# Nanobody substitutions against a bacterial endonuclease

The target, a bacterial endonuclease: MNDMKEKAMGAVKAFLERKGYEIVDEAWQGPEGIGGIDLVAVDEDGTLVFVDATVRIGTDGFPEAHRARGLREALAATWLSGNGDDYADTPVRFDEVAMMVVKENRALLRHHVNCFGEMEPLS

The starting nanobody, numbered sequentially along its chain: EVQLVESGGGLVQPGGSLTLSCAASGFTVSDFALAWYRQAPGKKRELVAYIPASGSEVYMKSVKGRFTISRDNAKNSVYLQMNSLRAEDTAVYYCAAEDEDTGETYWGQGTLVTVSS

Structure prediction before any mutation:
């Protein structure tokens, strides 16, 4: 049932590694009822990046991510509770990678760096 | 129309306790994830506690064991019980409700918590 997602994840990993990212965790499962994190990576600048990957078969355009900022922040906080001593002063970022599988061995990828942007202060 | 209103902030001594409340109007919280964020002077707003519509609560590391988030769907409200308060907990605390399907987030105006001896 998740066979396509597993294959797509390998492609996303390779894509990020080609961009100089180091993958530090994958397919991490969070607390019951919240879900998990597709990939955790460190970019070339040392930023800890939480990546959501989405996949669609066909040529009808890239899939859109639907996971909300608060949920992704909660998952990141949980991951950091278990792993965070190594990353205590590390900047954190959220990315999305969308994948369109157009043929059996061919996919197009779109990488949205910093998909939530800077959070503006509440005034 | 849509509104979140925080209350319960104030001045408290270290080691003390405080309960924050947030009442929603204009929408029903039962299908929303609910959260408390805080922003200390000169710092970015950070997630403090998160409670999904169903599933386990999540806390930032520095407050786990001291703070408890809870929801009361019948009163259309979310709460933050804050125990063993420390000076570093001083901040404006914001209530948030997040539509799990769309990601749209409603925010309150904030309530100030000052922890000082």
């Amino acid at each position: 049932m998740n066979d396509m997602k597993e294959k797509a994840m390998g492609a996303v990993k390779a894509f990020l590694e080609r961009k100089g990212y180091e993958i530090v965790d994958e397919a991490w499962q969070g607390p019951e009822g919240i879900g998990g994190i597709d990939l955790v990576a460190v970019d070339e600048d040392g930023t800890l990046v939480f990546v959501d990957a989405t996949v669609r078969i066909g040529t009808d355009g890239f899939p859109e991510a639907h996971r909300a900022r608060g949920l992704r922040e909660a998952l990141a906080a949980t991951w950091l509770s278990g792993n965070g001593d190594d990353y205590a002063d590390t900047p954190v970022r959220f990315d999305e990678v969308a994948m369109m599988v157009v043929k059996e061995n061919r996919a197009l990828l779109r990488h949205h760096v910093n998909c939530f942007g800077e959070m503006e202060p509440l005034s | 129309e849509v509104q979140l209103v925080e209350s319960g902030g104030g001045l408290v001594q270290p080691g003390g306790s405080l309960t924050l409340s947030c009442a929603a109007s204009g929408f029903t919280v039962s299908d929303f994830a609910l959260a408390w964020y805080r922003q200390a002077p000169g710092k970015k707003r950070e997630l403090v506690a998160y409670i999904p519509a169903s599933g386990s609560e999540v806390y930032m590391k520095s407050v786990k064991g001291r703070f408890t988030i809870s929801r009361d769907n019948a009163k259309n409200s979310v709460y933050l019980q804050m125990n063993s308060l420390r000076a570093e907990d001083t901040a404006v605390y914001y209530c948030a409700a997040e539509d799990e399907d769309t990601g749209e987030t409603y925010w309150g105006q904030g309530t100030l918590v000052t922890v000082s001896s």

Every structure and binding outcome described here is computed rather than measured.

## Step 1: S56N and V58Y

With S56N and V58Y in CDR2, the nanobody is far less likely to bind, by the model. In the parent, here the starting design, Ser56 grazes the target's Pro31, Glu32 and Ile34, while Val58 rests against target Ala74. The variant cannot be placed reliably. Tyrosine may crowd the helix bearing Ala74, but neither substitution is tested alone. Both are dropped.

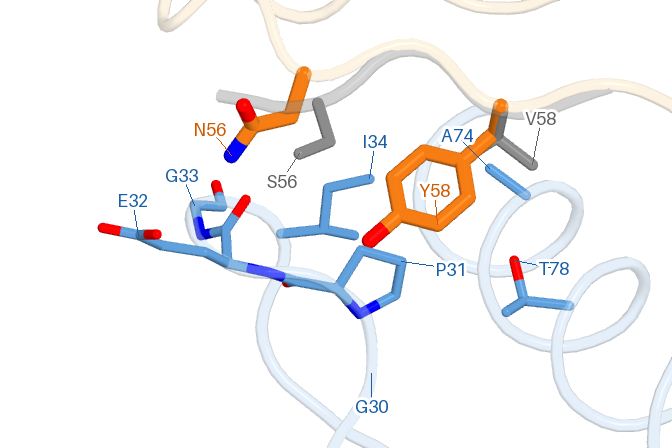
V58Y and S56N laid onto the parent's pose, with old side chains gray, new ones orange, and target residues Gly30 to Ile34, Ala74 and Thr78 blue. The close-ups each come from a single predicted structure, whose polar contacts are dashed; only those that persist from model to model count as bonds in the text.

## Step 2: D31E and P52V

D31E in CDR1 and P52V in CDR2 leave the modelled likelihood of binding about the same. Neither acid at binder position 31 makes a lasting contact. Val52 settles against target Ile34, which proline only brushed, and the binder's Tyr50 and Ser56 gain hydrogen bonds to the target backbone at Leu71 and Glu32, respectively. These additions bring no evident benefit, and the parent stays.

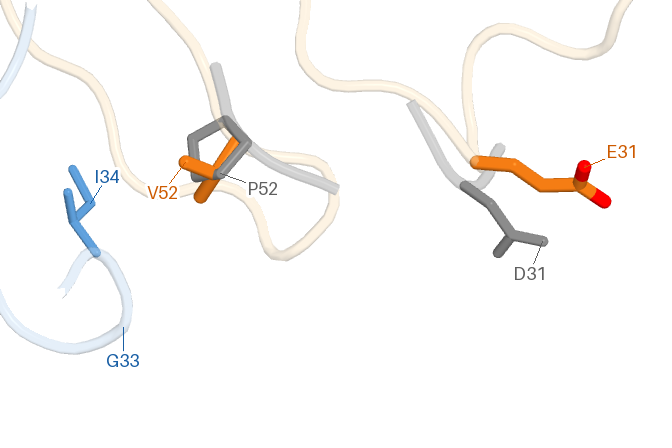
P52V and D31E, shown with target Gly33 and Ile34.

## Step 3: E98L and D101I

The CDR3 pair E98L and D101I makes binding far less likely in the model. The parent's Glu98 lies against target Ala68 and Gly70 and hydrogen-bonds to the backbone of Arg69, Gly70 and Leu71, where a helix begins. Binder Asp101 has no stable partner. The variant has no dependable pose, plausibly because leucine's side chain cannot form those bonds, though the second substitution may contribute. Neither is kept.

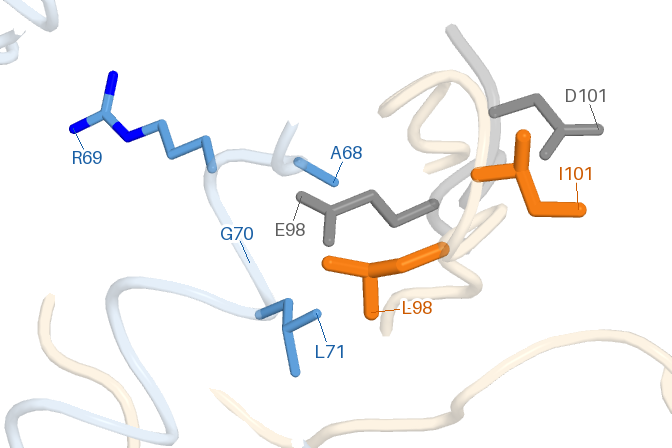
E98L and D101I, shown with target Ala68 to Leu71.

## Step 4: S56T

With S56T alone in CDR2, the model finds binding about as likely as before. Where serine skimmed the target loop, threonine keeps a hydroxyl and adds a methyl group, leaning on target Pro31 and hydrogen-bonding to the backbone of Glu32. The closer fit yields no clear advantage, so the parent is unchanged.

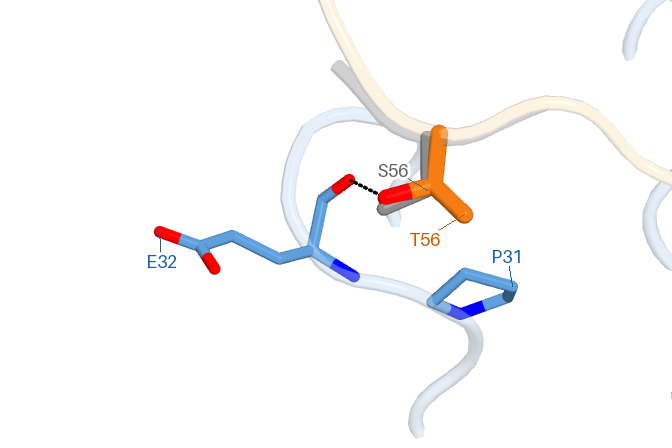
S56T beside target Pro31 and Glu32.

## Step 5: S56R and E98R

S56R in CDR2 and E98R in CDR3 give a variant predicted to be much less likely to bind. No trustworthy arrangement emerges for the complex. Arginine at binder position 98 reverses the charge and replaces a hydrogen-bond acceptor with a donor, probably a poor match for the start of the target helix. Added bulk at position 56 could also matter. Both are discarded.

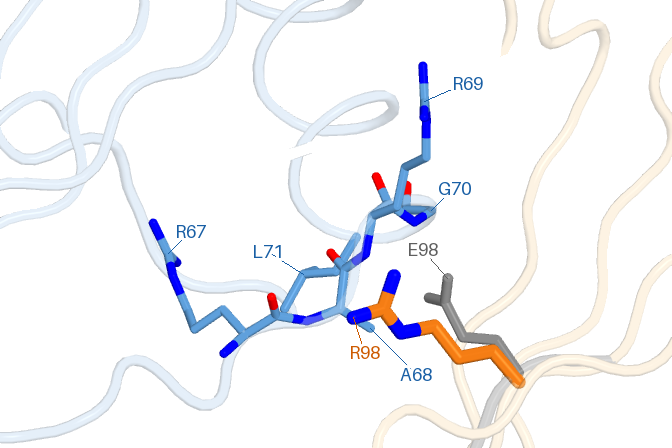
E98R laid onto the parent's pose, with target Arg67 to Leu71.

## Step 6: P52F

P52F in CDR2 makes the nanobody more likely to bind, by the model. Proline scarcely reached target Ile34, whereas phenylalanine spans from that loop residue to Leu71 and Ala74 on the helix. The pose shifts: binder Arg45 leaves target Met119, binder Leu47 leaves target Ala74, and binder Lys61 loses its salt bridge to target Asp85. Covering the hydrophobic patch appears to outweigh these losses. This variant becomes the parent.

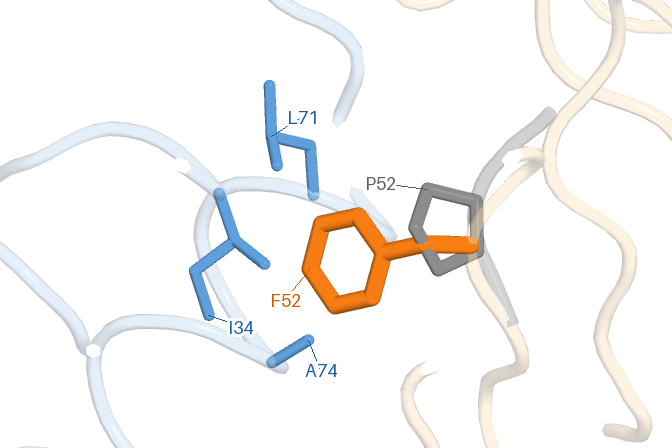
P52F with target Ile34, Leu71 and Ala74.

## Step 7: A53P and S56T

Adding A53P and S56T to CDR2 raises the predicted likelihood of binding. Binder position 53 has no persistent contact before or after, while Thr56 sits against target Ile34, which serine only grazed. Proline may stiffen the loop beside Phe52, or threonine, neutral in step 4, may suit the shifted pose. Their contributions cannot be separated, and both pass into the new parent.

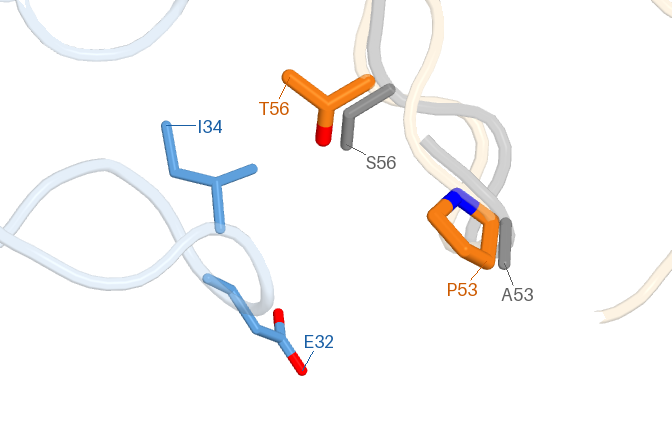
S56T and A53P, shown with target Glu32 and Ile34.

## Step 8: A33G and E98D

With A33G in CDR1 and E98D in CDR3, the model judges the design more likely to bind. Binder position 33 has no steady partner in either form. The shorter Asp98 retains the contact with target Ala68 and the bond to the Leu71 backbone but lets go of Gly70, whose backbone now bonds to the binder's framework Tyr37. Smaller side chains may let the helix seat differently, though neither substitution can be credited alone. Both are carried forward.

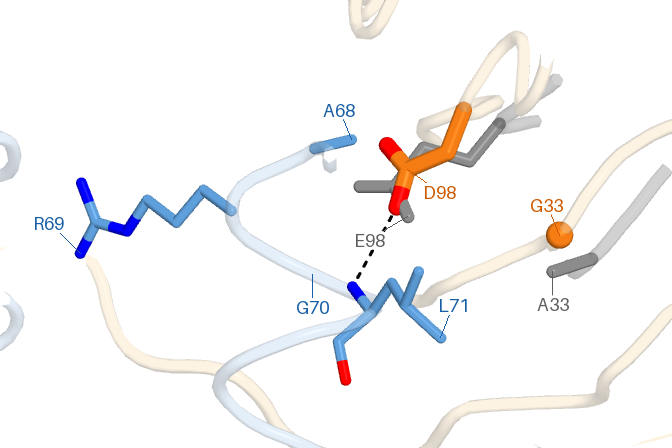
E98D and A33G, shown with target Ala68 to Leu71.

## Step 9: Y50T

Y50T in CDR2 leaves the design far less likely to bind, according to the model. The parent's Tyr50 lies across target Gly70, Leu71 and Ala74, and with threonine there the nanobody finds no convincing position. Glycine and alanine leave a shallow helix surface that suits a broad ring, and threonine is probably too short to cover it. Tyr50 stays.

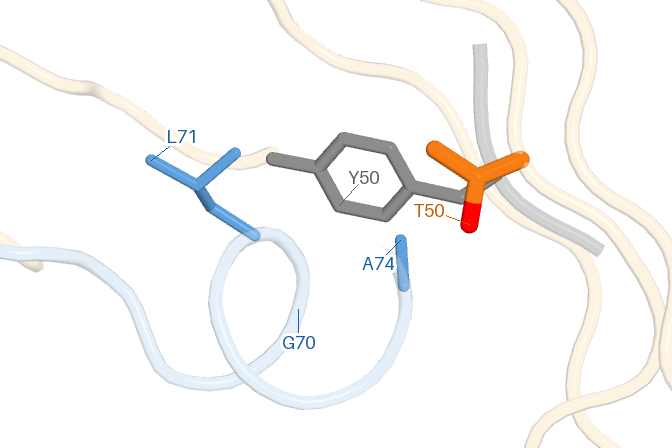
Y50T with target Gly70, Leu71 and Ala74.

## Step 10: G103Y

After G103Y in CDR3, binding is predicted to be less likely. Glycine lightly touched the target loop from His66 to Ala68. Tyrosine presses against His66 and Arg67, but elsewhere the binder's framework Met60 parts from target Ala77. Bulk at one edge may ease the nanobody off the other. The parent keeps Gly103.

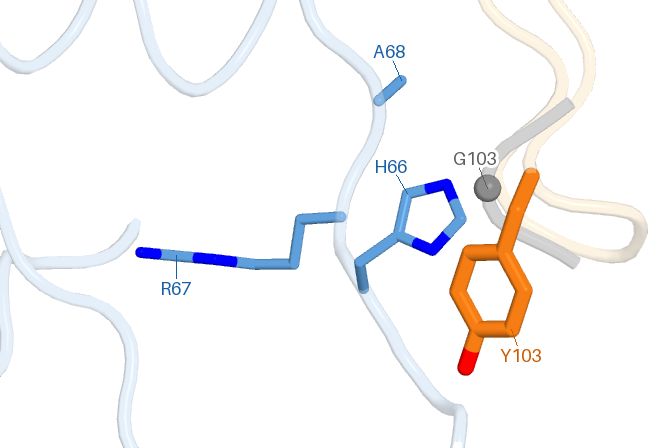
G103Y beside target His66, Arg67 and Ala68.

## Step 11: D98S and G103Q

Together, D98S and G103Q in CDR3 lower the modelled likelihood of binding. Ser98 loses aspartate's bond to the target Leu71 backbone and only brushes Ala68. Gln103 engages target His66 and Arg67 and bonds to the Ala68 backbone, yet binder Met60 again loses target Ala77. Either the missing carboxylate or the larger residue at 103 could be responsible, and neither substitution is retained.

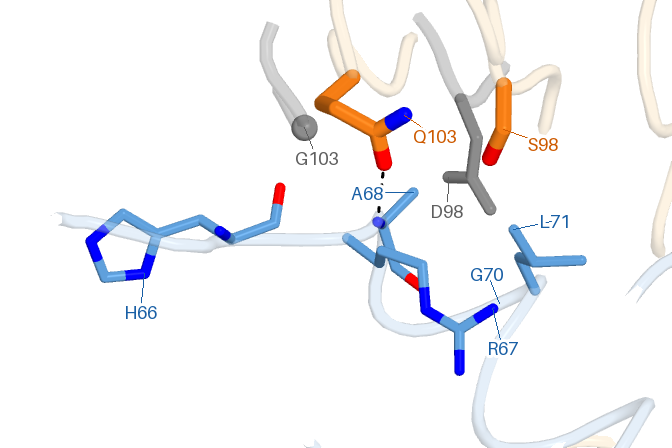
G103Q and D98S with target His66, Arg67, Ala68, Gly70 and Leu71.

## Step 12: F52L

The CDR2 variant F52L is less likely to bind, by the model. In the current parent, Phe52 contacts target Ile34, Leu71, Ala74 and Leu75, whereas leucine reaches only Ile34 and Leu71. The bond to the target Gly70 backbone passes from binder Tyr37 to Asp98, and binder Arg45 loses a backbone hydrogen bond to target Arg69. Hydrophobicity without the ring's reach seems insufficient, and Phe52 remains.

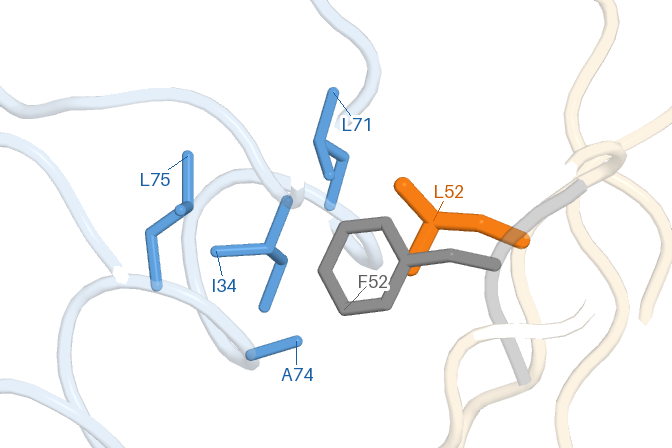
F52L with target Ile34, Leu71, Ala74 and Leu75.

## Step 13: S54Y and D98H

Combining S54Y in CDR2 with D98H in CDR3 makes predicted binding far less likely. The parent's Ser54 sits close against target Gly33, and its Asp98 bonds to the target Leu71 backbone. The variant's placement is too uncertain to interpret. Tyrosine may lack room beside the loop, and histidine removes the negative charge facing the helix, so either could be at fault. The parent stands.

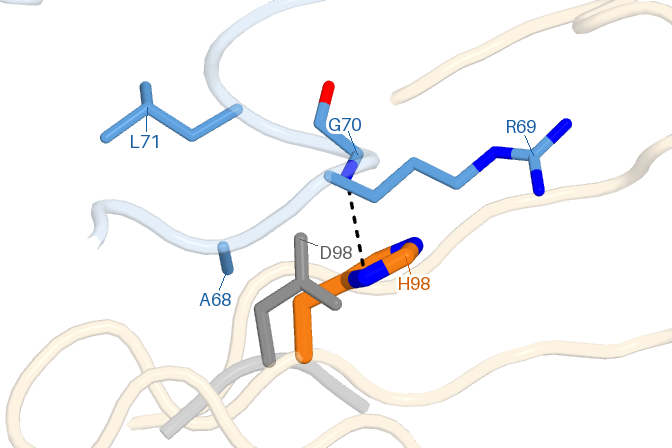
D98H with target Ala68 to Leu71.

## Step 14: F52I

With F52I in CDR2, the model rates binding as far less likely. Isoleucine contacts target Gly33 and Ile34 but gives up phenylalanine's hold on the helix, and the pose shifts. Binder Thr56 trades its contact with target Ile34 for a bond to the Glu32 backbone. As with leucine, binder Asp98 gains a bond to target Gly70, while binder Tyr37 and Arg45 lose theirs to Gly70 and Arg69. Losing target Leu71 too may explain why isoleucine fares worse than leucine. It is not adopted.

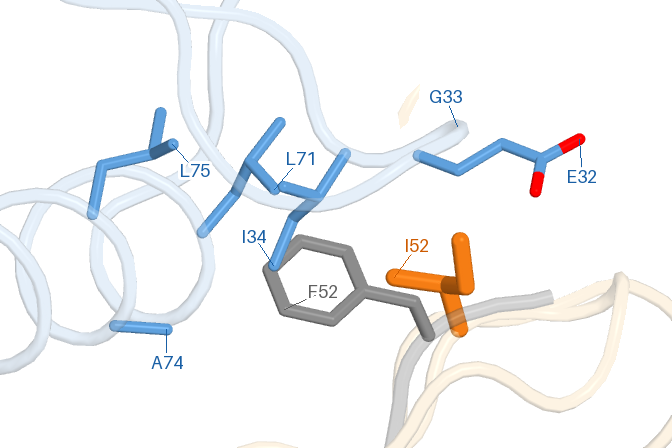
F52I with target Glu32 to Ile34, Leu71, Ala74 and Leu75.

## Step 15: D98Q

D98Q in CDR3 sharply reduces the computed likelihood of binding. Glutamine preserves aspartate's contacts with target Ala68 and Leu71 and adds both packing and a backbone hydrogen bond at Gly70, so the contacts do not explain the result. Charge may: the start of a helix carries a partial positive charge, which a carboxylate complements better than a neutral amide. The parent keeps Asp98.

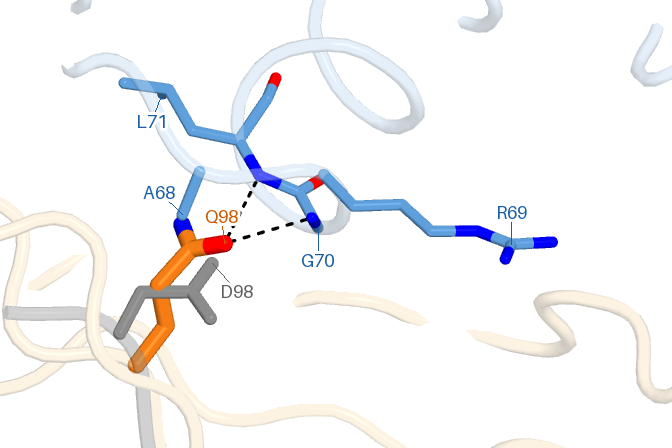
D98Q with target Ala68 to Leu71.

## Step 16: G33F and F52V

G33F in CDR1 with F52V in CDR2 yields a design far less likely to bind, by the model. It has no reliable pose. Valine is probably too small to bridge target Ile34 and the helix as Phe52 does. The binder's Gly33 makes no lasting target contact, but a ring there could disturb neighboring loops. The effects cannot be separated, and both substitutions are dropped.

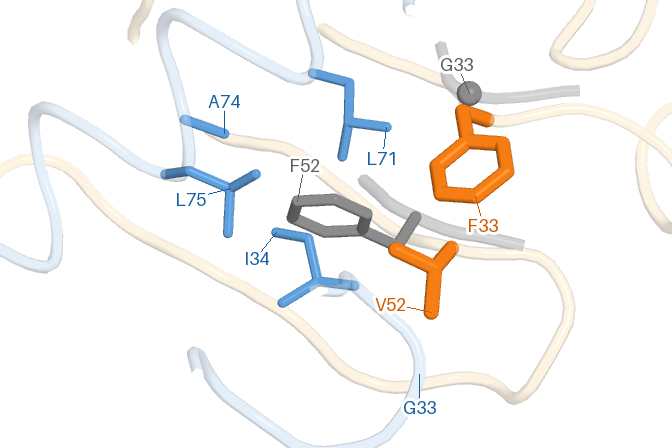
F52V and G33F, shown with target Gly33, Ile34, Leu71, Ala74 and Leu75.

## The final design: A33G, P52F, A53P, S56T and E98D

The best design overall is the parent from step 8. By the model it is far more likely to bind than the starting nanobody, although its interface is predicted with only moderate confidence.

Its sequence: EVQLVESGGGLVQPGGSLTLSCAASGFTVSDFGLAWYRQAPGKKRELVAYIFPSGTEVYMKSVKGRFTISRDNAKNSVYLQMNSLRAEDTAVYYCAADDEDTGETYWGQGTLVTVSS

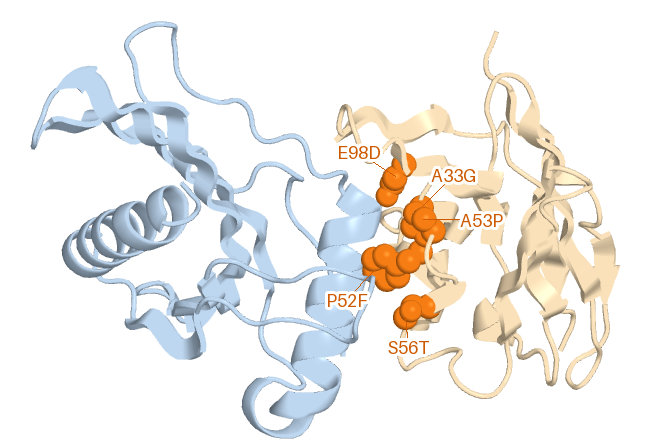
The whole final complex, with the target pale blue, the binder pale orange, and side chains that differ from the start as orange spheres.

## What this target wants from a binder

The predictions favor aromatic cover for the target helix from Gly70 to Leu75. Binder Tyr50 lies along it, and Phe52 links it to target Ile34 in the adjacent loop. At binder position 98 they favor an acidic side chain bonded to the backbone at the start of that helix, with aspartate in the best design.

Around this core, the binder's small Ser54 and Thr56 meet target Gly33 and Ile34, and its nonpolar Val58 and Met60 meet target Ala74 and Ala77. Other framework residues, never varied here, complete the modelled interface: Tyr37 hydrogen-bonds to target Gly70 and Glu73, Arg45 bonds to target Arg69, and Lys44 forms a salt bridge with target Glu118.

The clearest things to avoid are threonine at binder position 50, aliphatic replacements for Phe52, a neutral amide at 98 and a bulky residue at 103. Large side chains at 33, 54, 56 and 58 are suspect too, though only from paired substitutions. Extra contacts alone do not reliably raise the predicted likelihood of binding; the model favors designs that keep both rings and the carboxylate against the helix.